# Fitting a minibinder to Immunity protein 8

How do you grip a surface where negative charges sit right beside greasy side chains? Burying hydrophobic groups is usually favourable, but carboxylates give up their water reluctantly. That is the problem posed by this site on Immunity protein 8, from the Rhizobium/Agrobacterium group, and our starting point is a helical minibinder of 76 residues.

Target sequence: MRAEIKSYSMVGGELANYWPDDPTDFCVGMDVTVGVIGGEGGDIFSFEVCSPKWFHKNRVDKPTFARHVLFVNEYDEAAIKLAVQQLVNSVFGETWDEIATTLARYMFWEFEDYDVSSPSA

Starting binder: GRPLTFEEVKAKLRENVREAIEGDYGYEHIILANNEVMRRSGPLTEEQVEALKALVEELREILKEAMKKKAEEKQQ

Computed backbone of the complex, before any changes:
Amino acid sequence: MRAEIKSYSMVGGELANYWPDDPTDFCVGMDVTVGVIGGEGGDIFSFEVCSPKWFHKNRVDKPTFARHVLFVNEYDEAAIKLAVQQLVNSVFGETWDEIATTLARYMFWEFEDYDVSSPSA
Amino acid sequence: GRPLTFEEVKAKLRENVREAIEGDYGYEHIILANNEVMRRSGPLTEEQVEALKALVEELREILKEAMKKKAEEKQQ
């Protein structure tokens, strides 16, 4: 079973309309819909796209885990989409949940914590 | 507290969408808030989990419609 990107979106607008004031100093949230090849729809995966300059200035004043961040030196929509496409192309599994669980290592999967019966120790 | 019941989980998922609409929050906020609710849930059957996923997909469409209407109102 293989996955494909169905669409991209951004908070509060269209991806095509987003331009940072400084392409080397920004952080923006991005969503991608990923589903099974040839299937209808998919699940939403969310992540941040940040320049290292922005992240250094804004997140690292104390020890901080980075949650699902794609780093780029300069904002470039095509380069960002290519990186996400390469990630999605690299993943396979016998079930959707296997694929989505792997993608969840890189992006926030919308159904990550939707487990049958509470996880027990 | 105590683990949330299935009905309480559903109610909180609806509340998270309403809160996102009111505050102009993005879908990442909803994902994180919903996952927090799921971590507080009591035991769920497979049918209940699928029902919650279906509810979230329905709520996403409601969010999209609400955000579209807000954008149209700003242009008037």

Every structure and every effect on binding here is computed, not measured. Each mutant is made from, and compared with, the best design so far, called the baseline.

## Helix 3 and the loop leading into it

The binder's Pro43, in a loop, grazes target Ser118, while Lys53 on helix 3 lies against target Phe111 and Tyr114. What verdict would you give P43V/K53M?

Strongly unfavourable: predicted binding falls a long way, and the starting design remains the baseline. The mutant cannot be placed on the target with any certainty, so there are no new contacts to interpret. Losing proline's rigidity or lysine's charge could matter, but the two cannot be separated here.

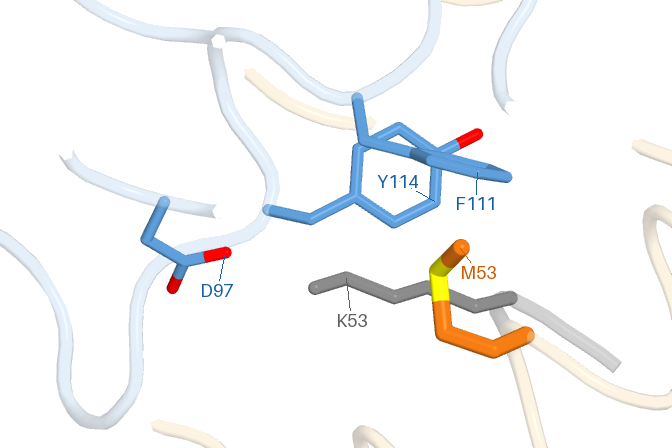
K53M, with the mutant laid onto the earlier pose, shows the old side chain in gray, the new one in orange and target Asp97, Phe111 and Tyr114 in blue. Dashes in these pictures mark polar contacts in a single prediction; only those that persist from model to model count as bonds in the text.

Further along helix 3, binder Glu57 sits near the similarly negative target Asp43, and binder Ala71 has no lasting contact. True or false: E57R/A71M would cost the binder some binding?

False; it is predicted to gain binding, and becomes the baseline. Arg57 forms a salt bridge with target Asp43 and leans on Phe111, while Met71 reaches target Gly12. Binder Asn35 also gains a hydrogen bond to the backbone of target Asp113. Turning repulsion into attraction is a likely explanation, although Met71 may share the credit.

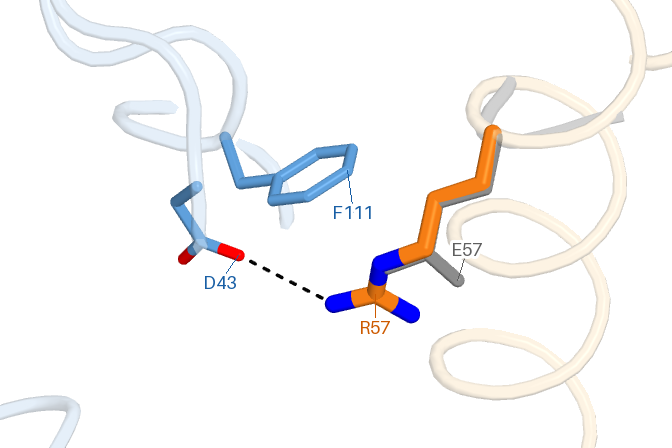
E57R is shown with target Asp43 and Phe111.

## Helix 2 across the target's strands and loop

Binder Glu28, on helix 2, touches target Phe108 and lies near the negative charge of target Glu48. How would you characterise the impact of E28L on the bound state?

The modelled bound state is destabilised, so the baseline stands. Leu28 meets target Ser46 and Glu48 but leaves Phe108, and the binder shifts: its Tyr27 trades target Ile44 and Glu110 for Val11 and Asp31. Leucine removes the repulsion, but its branched shape may fit only by pulling its neighbours out of place.

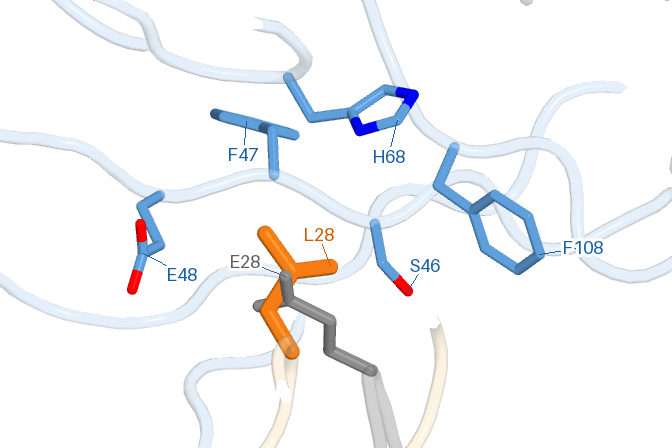
E28L is shown with target Ser46, Phe47, Glu48, His68 and Phe108.

E28F puts an aromatic ring in place of that same glutamate, beside target Phe108 and Glu48. Does it hurt or help?

It hurts predicted binding badly and is dropped. Phe28 contacts target Ser46 and Phe108, while the backbone hydrogen bond of binder Leu44 slips from target Ser117 to Val116. A rigid ring may be awkward here, though the contacts hardly explain so large a loss.

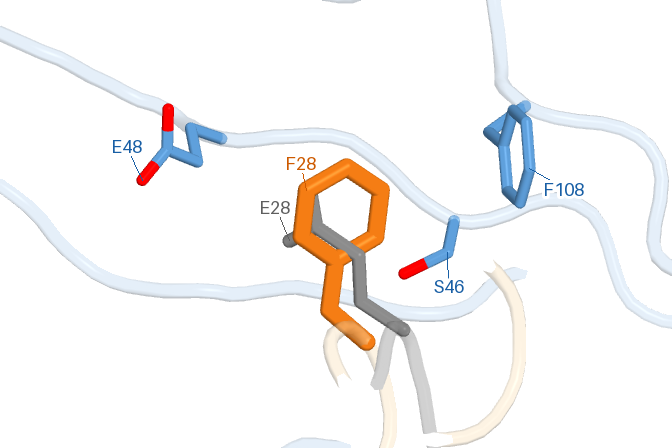
E28F is shown with target Ser46, Glu48 and Phe108.

Binder Asn35 rests against target Asp113 and hydrogen-bonds to its backbone. Which direction does binding move with N35Q, which lengthens the side chain by one carbon?

Nowhere much; the prediction stays about flat, and the baseline keeps asparagine. Gln35 only brushes target Trp109 and Glu112, and binder Arg39 loses its salt bridge to target Asp113. A new contact between binder Ile31 and target Trp109 may partly compensate.

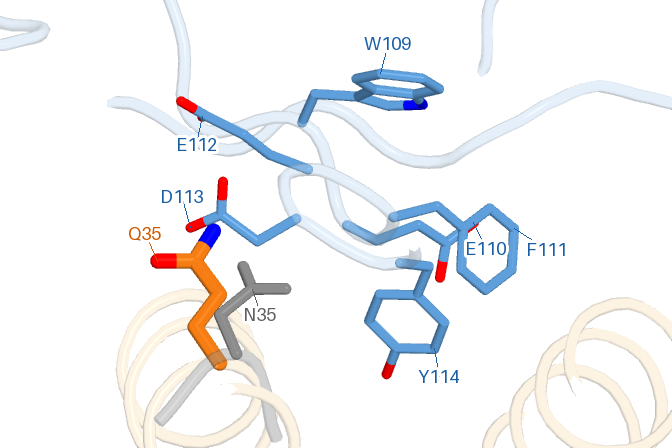
N35Q is shown with the target stretch from Trp109 to Tyr114.

## Helix 1 and the backbone contact at Ser117

Binder Leu13, on helix 1, just reaches target Tyr114, and the backbone of binder Leu44, in a loop, hydrogen-bonds to target Ser117. Should L13R/L44V be considered a downgrade from the baseline?

Yes, a large predicted downgrade, and neither substitution is kept. Arg13 lies against target Tyr114 and hydrogen-bonds to it, but Val44 loses the bonding to target Ser117 and merely skims Asp115 and Val116. Beta-branched valine may disturb the backbone pairing, or arginine may sit poorly among the binder's helices.

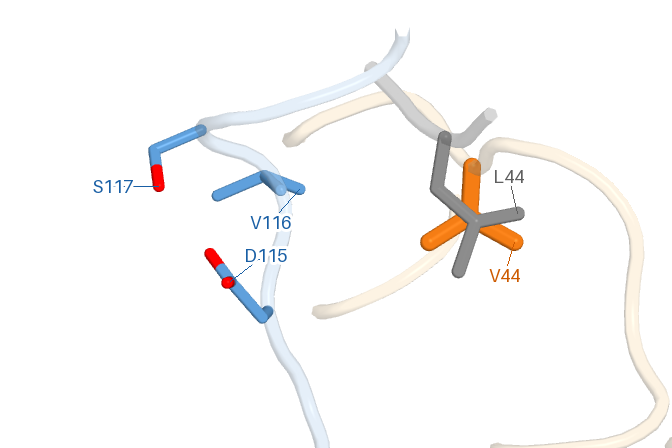
L44V is shown with target Asp115, Val116 and Ser117.

## Helix 2 and the start of helix 3

Binder Glu28 still sits by target Glu48 and Phe108, while binder Glu46, early in helix 3, touches target Val116. What is your verdict on E28M/E46K?

Favourable; computed binding goes up, and both substitutions join the baseline. Met28 spreads across target Ser46, Phe47, Glu48 and Phe108, whereas Lys46 has only a glancing contact with target Val116. Flexible, unbranched methionine plausibly follows this surface better than leucine or phenylalanine. The pair also makes the binder less negative, which may suit an acidic target, so neither substitution can claim the gain alone.

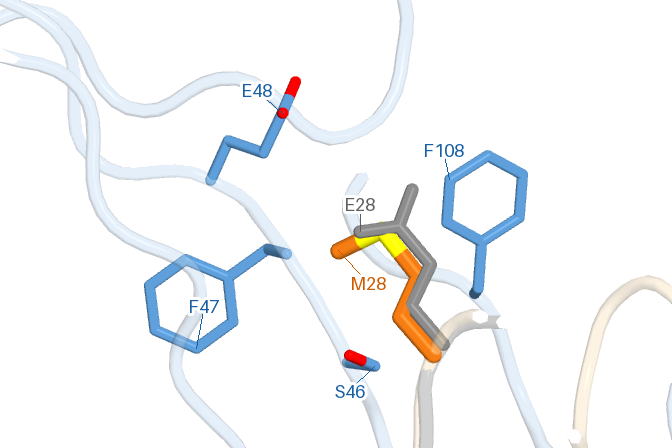
E28M is shown with target Ser46, Phe47, Glu48 and Phe108.

N35Y replaces the small binder amide that bonds to the backbone of target Asp113 with a phenol ring. True or false: this costs binding?

True, binding is predicted to weaken, and Asn35 stays. Tyr35 touches target Phe108, Glu112 and Asp113, with a hydrogen bond to the last. However, the binder moves, its Met38 and Arg39 stop nestling against target Asp113, and its Glu50 approaches the like-charged target Asp97. The ring seems to win its contacts at the expense of others.

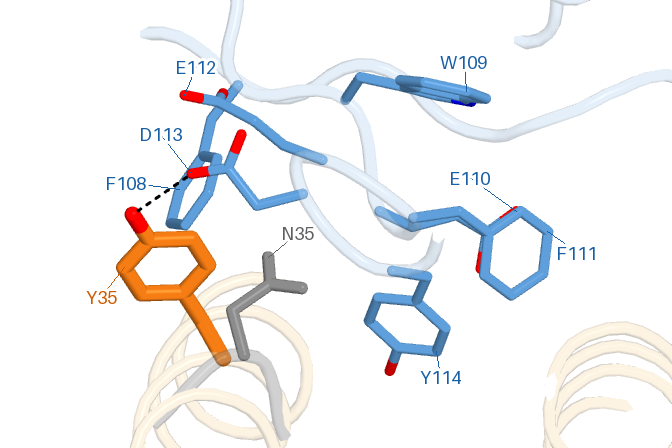
N35Y is shown with the target stretch from Phe108 to Tyr114.

## Helix 3 around target Tyr114

Binder Val49 is tucked against target Tyr114 and Val116. What does V49N, similar in size but polar, do to the bound state?

It greatly destabilises the predicted complex and is discarded. Asn49 makes only faint contact with target Tyr114 and Asp115. The binder repositions, and its Met28 comes away from target Phe47 and Phe108. An amide is probably a poor match for the nonpolar surface that valine covers.

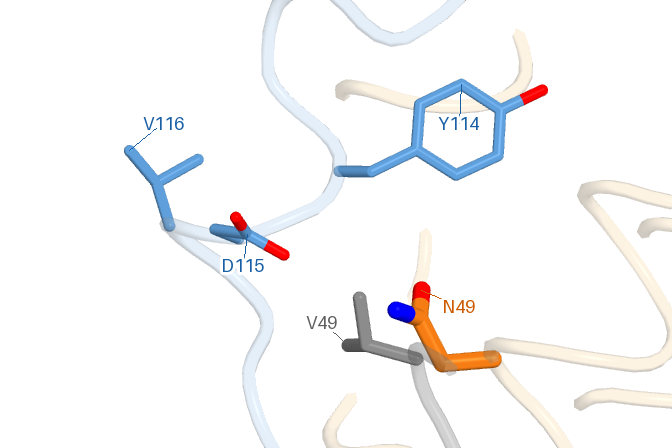
V49N is shown with target Tyr114, Asp115 and Val116.

V49W instead offers target Tyr114 and Val116 a much larger hydrophobic group in place of the valine. Does that help or hurt?

It hurts, with a steep fall in modelled binding, so valine remains. Trp49 keeps target Tyr114 but not Val116, the pose changes, and binder Asn35 lets go of target Asp113. Together, these two mutants suggest that position 49 needs to be both compact and nonpolar.

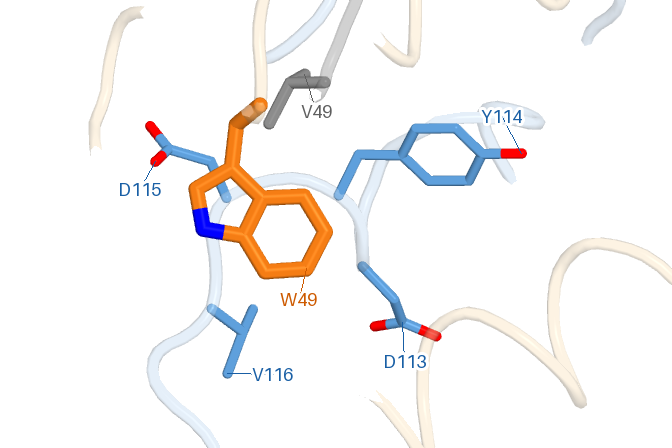
V49W is shown with target Asp113, Tyr114, Asp115 and Val116.

On helix 2, binder Asn34 lightly touches target Tyr114; on helix 3, Lys53 lies along target Phe111 and Tyr114. Which way does binding move with N34M/K53Y?

Predicted binding stays roughly level, and the baseline is unchanged. Met34 finds no consistent partner, while Tyr53 contacts the same rings as lysine did. The binder settles differently, with its Tyr27 leaving target Ile44 for Val11, Gly29 and Asp31. Gains and losses may simply cancel.

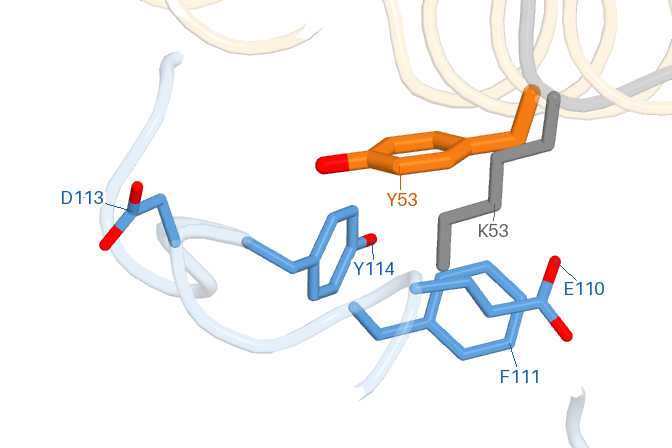
K53Y is shown with target Glu110, Phe111, Asp113 and Tyr114, with the old binder laid onto the new pose.

## Around target Glu110

Binder Ile31, on helix 2, rests on target Glu110, while binder Leu13 skims target Tyr114. Is L13M/I31H a downgrade?

Yes, a severe one in the prediction, and it is set aside. Met13 sits more fully against target Tyr114, and His31 hydrogen-bonds to target Ser46 while touching Phe108 and Glu110. Yet binder Met28 loses target Phe108, and binder Met38 and Arg39 lose their packing against target Asp113. Histidine may crowd its neighbours, though an effect of Met13 cannot be excluded.

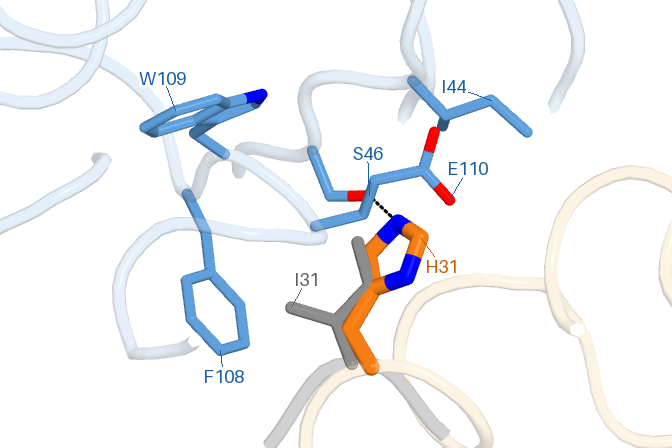
I31H is shown with target Ile44, Ser46, Phe108, Trp109 and Glu110.

Binder Tyr25, in a loop, grazes target Val11. Arg60, on helix 3, contacts target Ile44 and forms a salt bridge with Glu110. How would you judge Y25I/R60M?

Unfavourable; expected binding goes down, and the baseline holds. Neither new side chain keeps a stable contact with the target, although binder Met67 picks up target Val11. The lost arginine salt bridge is the likeliest cause, but this pair does not isolate it.

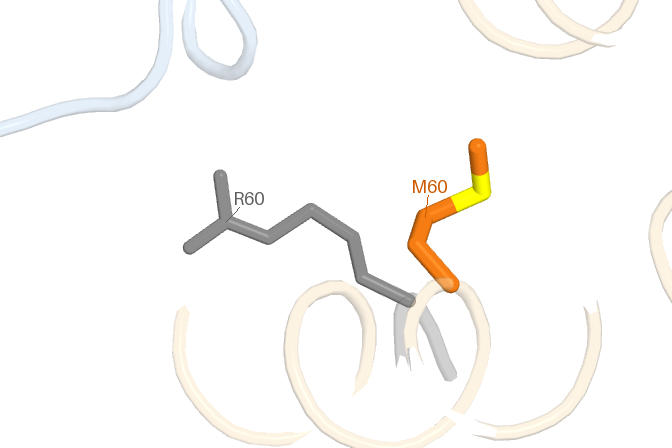
R60M is shown with the old binder laid onto the new pose and no target residue near enough to draw.

## Along helix 3 and back to helix 2

Binder Leu63, on helix 3, makes no sustained contact with the target. True or false: L63Y would cost some binding?

False; modelled binding improves, and Tyr63 enters the baseline. It has no sustained target contact either, and binder Asn35 loses its hydrogen bond to the backbone of target Asp113. The contacts do not explain this gain; an effect on the binder's own fold is one possibility.

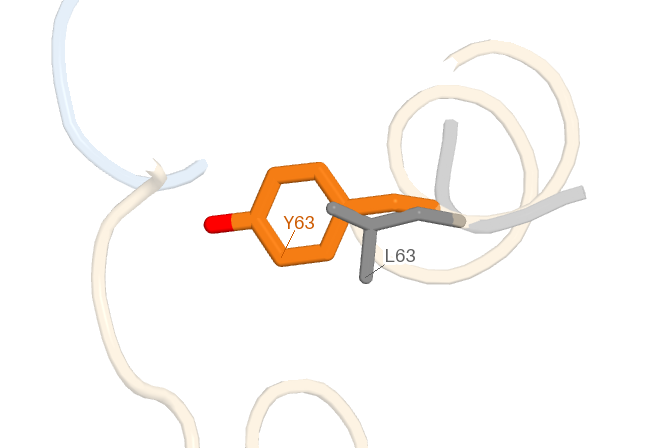
L63Y is shown with no target residue near enough to draw.

Binder Met38, on helix 2, covers target Asp113 and Tyr114, and binder Lys53 flanks target Phe111 and Tyr114. How does M38N/K53W affect the bound state?

The computed bound state is sharply destabilised, and the pair is not kept. Asn38 touches and hydrogen-bonds to target Tyr114 but no longer reaches Asp113, while Trp53 retains both aromatic partners. Losing methionine's nonpolar reach, losing lysine's charge or adding bulk could each contribute, though the contacts change surprisingly little.

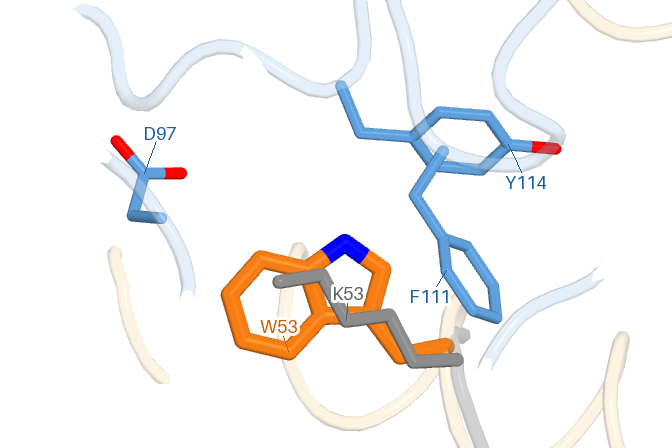
K53W is shown with target Asp97, Phe111 and Tyr114.

Binder Gly26, in the loop before helix 2, has only slight contact with target Val11. Does G26K hurt or help?

Neither; predicted binding is about the same, and glycine stays. Lys26 lies against target Val11 and Gly29 and forms a salt bridge with Glu48, while binder Tyr27 loses its packing against target Glu110. That loss, or the cost of ordering a long side chain, may offset the new attraction.

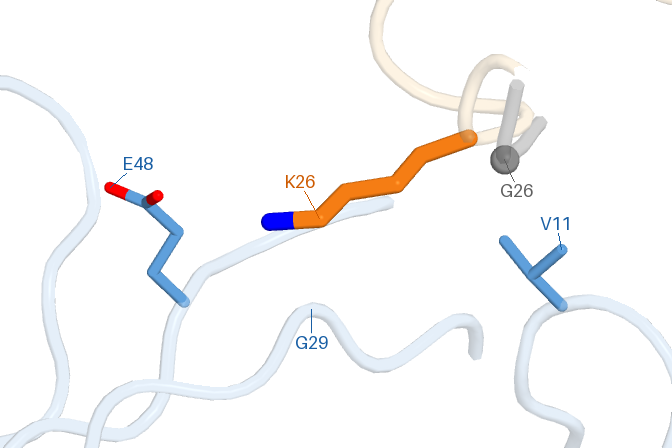
G26K is shown with target Val11, Gly29 and Glu48.

## The whole interface

The best design carries E28M/E46K/E57R/L63Y/A71M. It is predicted to bind far better than the starting design, with a confidently modelled interface.

Final binder: GRPLTFEEVKAKLRENVREAIEGDYGYMHIILANNEVMRRSGPLTKEQVEALKALVRELREIYKEAMKKKMEEKQQ

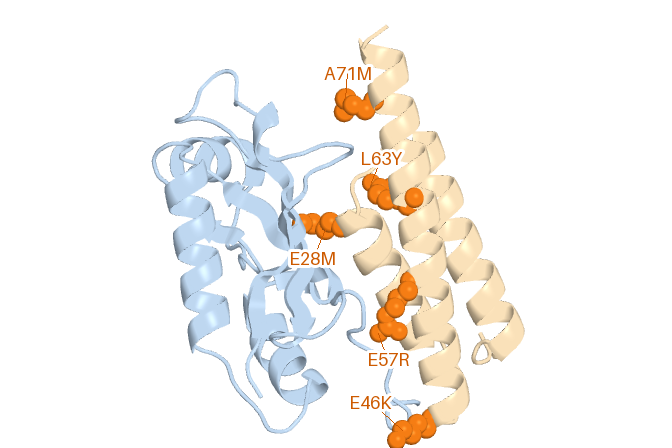
The final complex shows the target in pale blue and the binder in pale orange, with side chains that differ from the start as orange spheres.

So what does this target want? The predictions favour a nonpolar cradle for its Phe111 and Tyr114, built from binder Met38, Val49, Leu52, Val56 and the long chain of Lys53. Position 49 does best small and hydrophobic. Over the target's strands, binder Tyr27, Met28, Ile31 and Leu32 cover Ile44 and Phe108 between them, with flexible methionine at 28 appearing preferable to a branched or aromatic side chain.

Around that core, the predictions favour arginines facing acids: binder Arg39 with target Asp113, Arg57 with target Asp43, and Arg60 with target Glu110. A small amide at binder position 35 suits the target's backbone, bonding to Glu110 and Glu112 in the final model. Binder Tyr63 is worth keeping, although its benefit is unexplained.

They argue against a bulky ring at binder positions 28, 35 or 49, a polar group at 49, and acids placed opposite acids. Above all, they suggest judging a new contact by what it displaces, since several mutants gain a hydrogen bond and still lose predicted binding.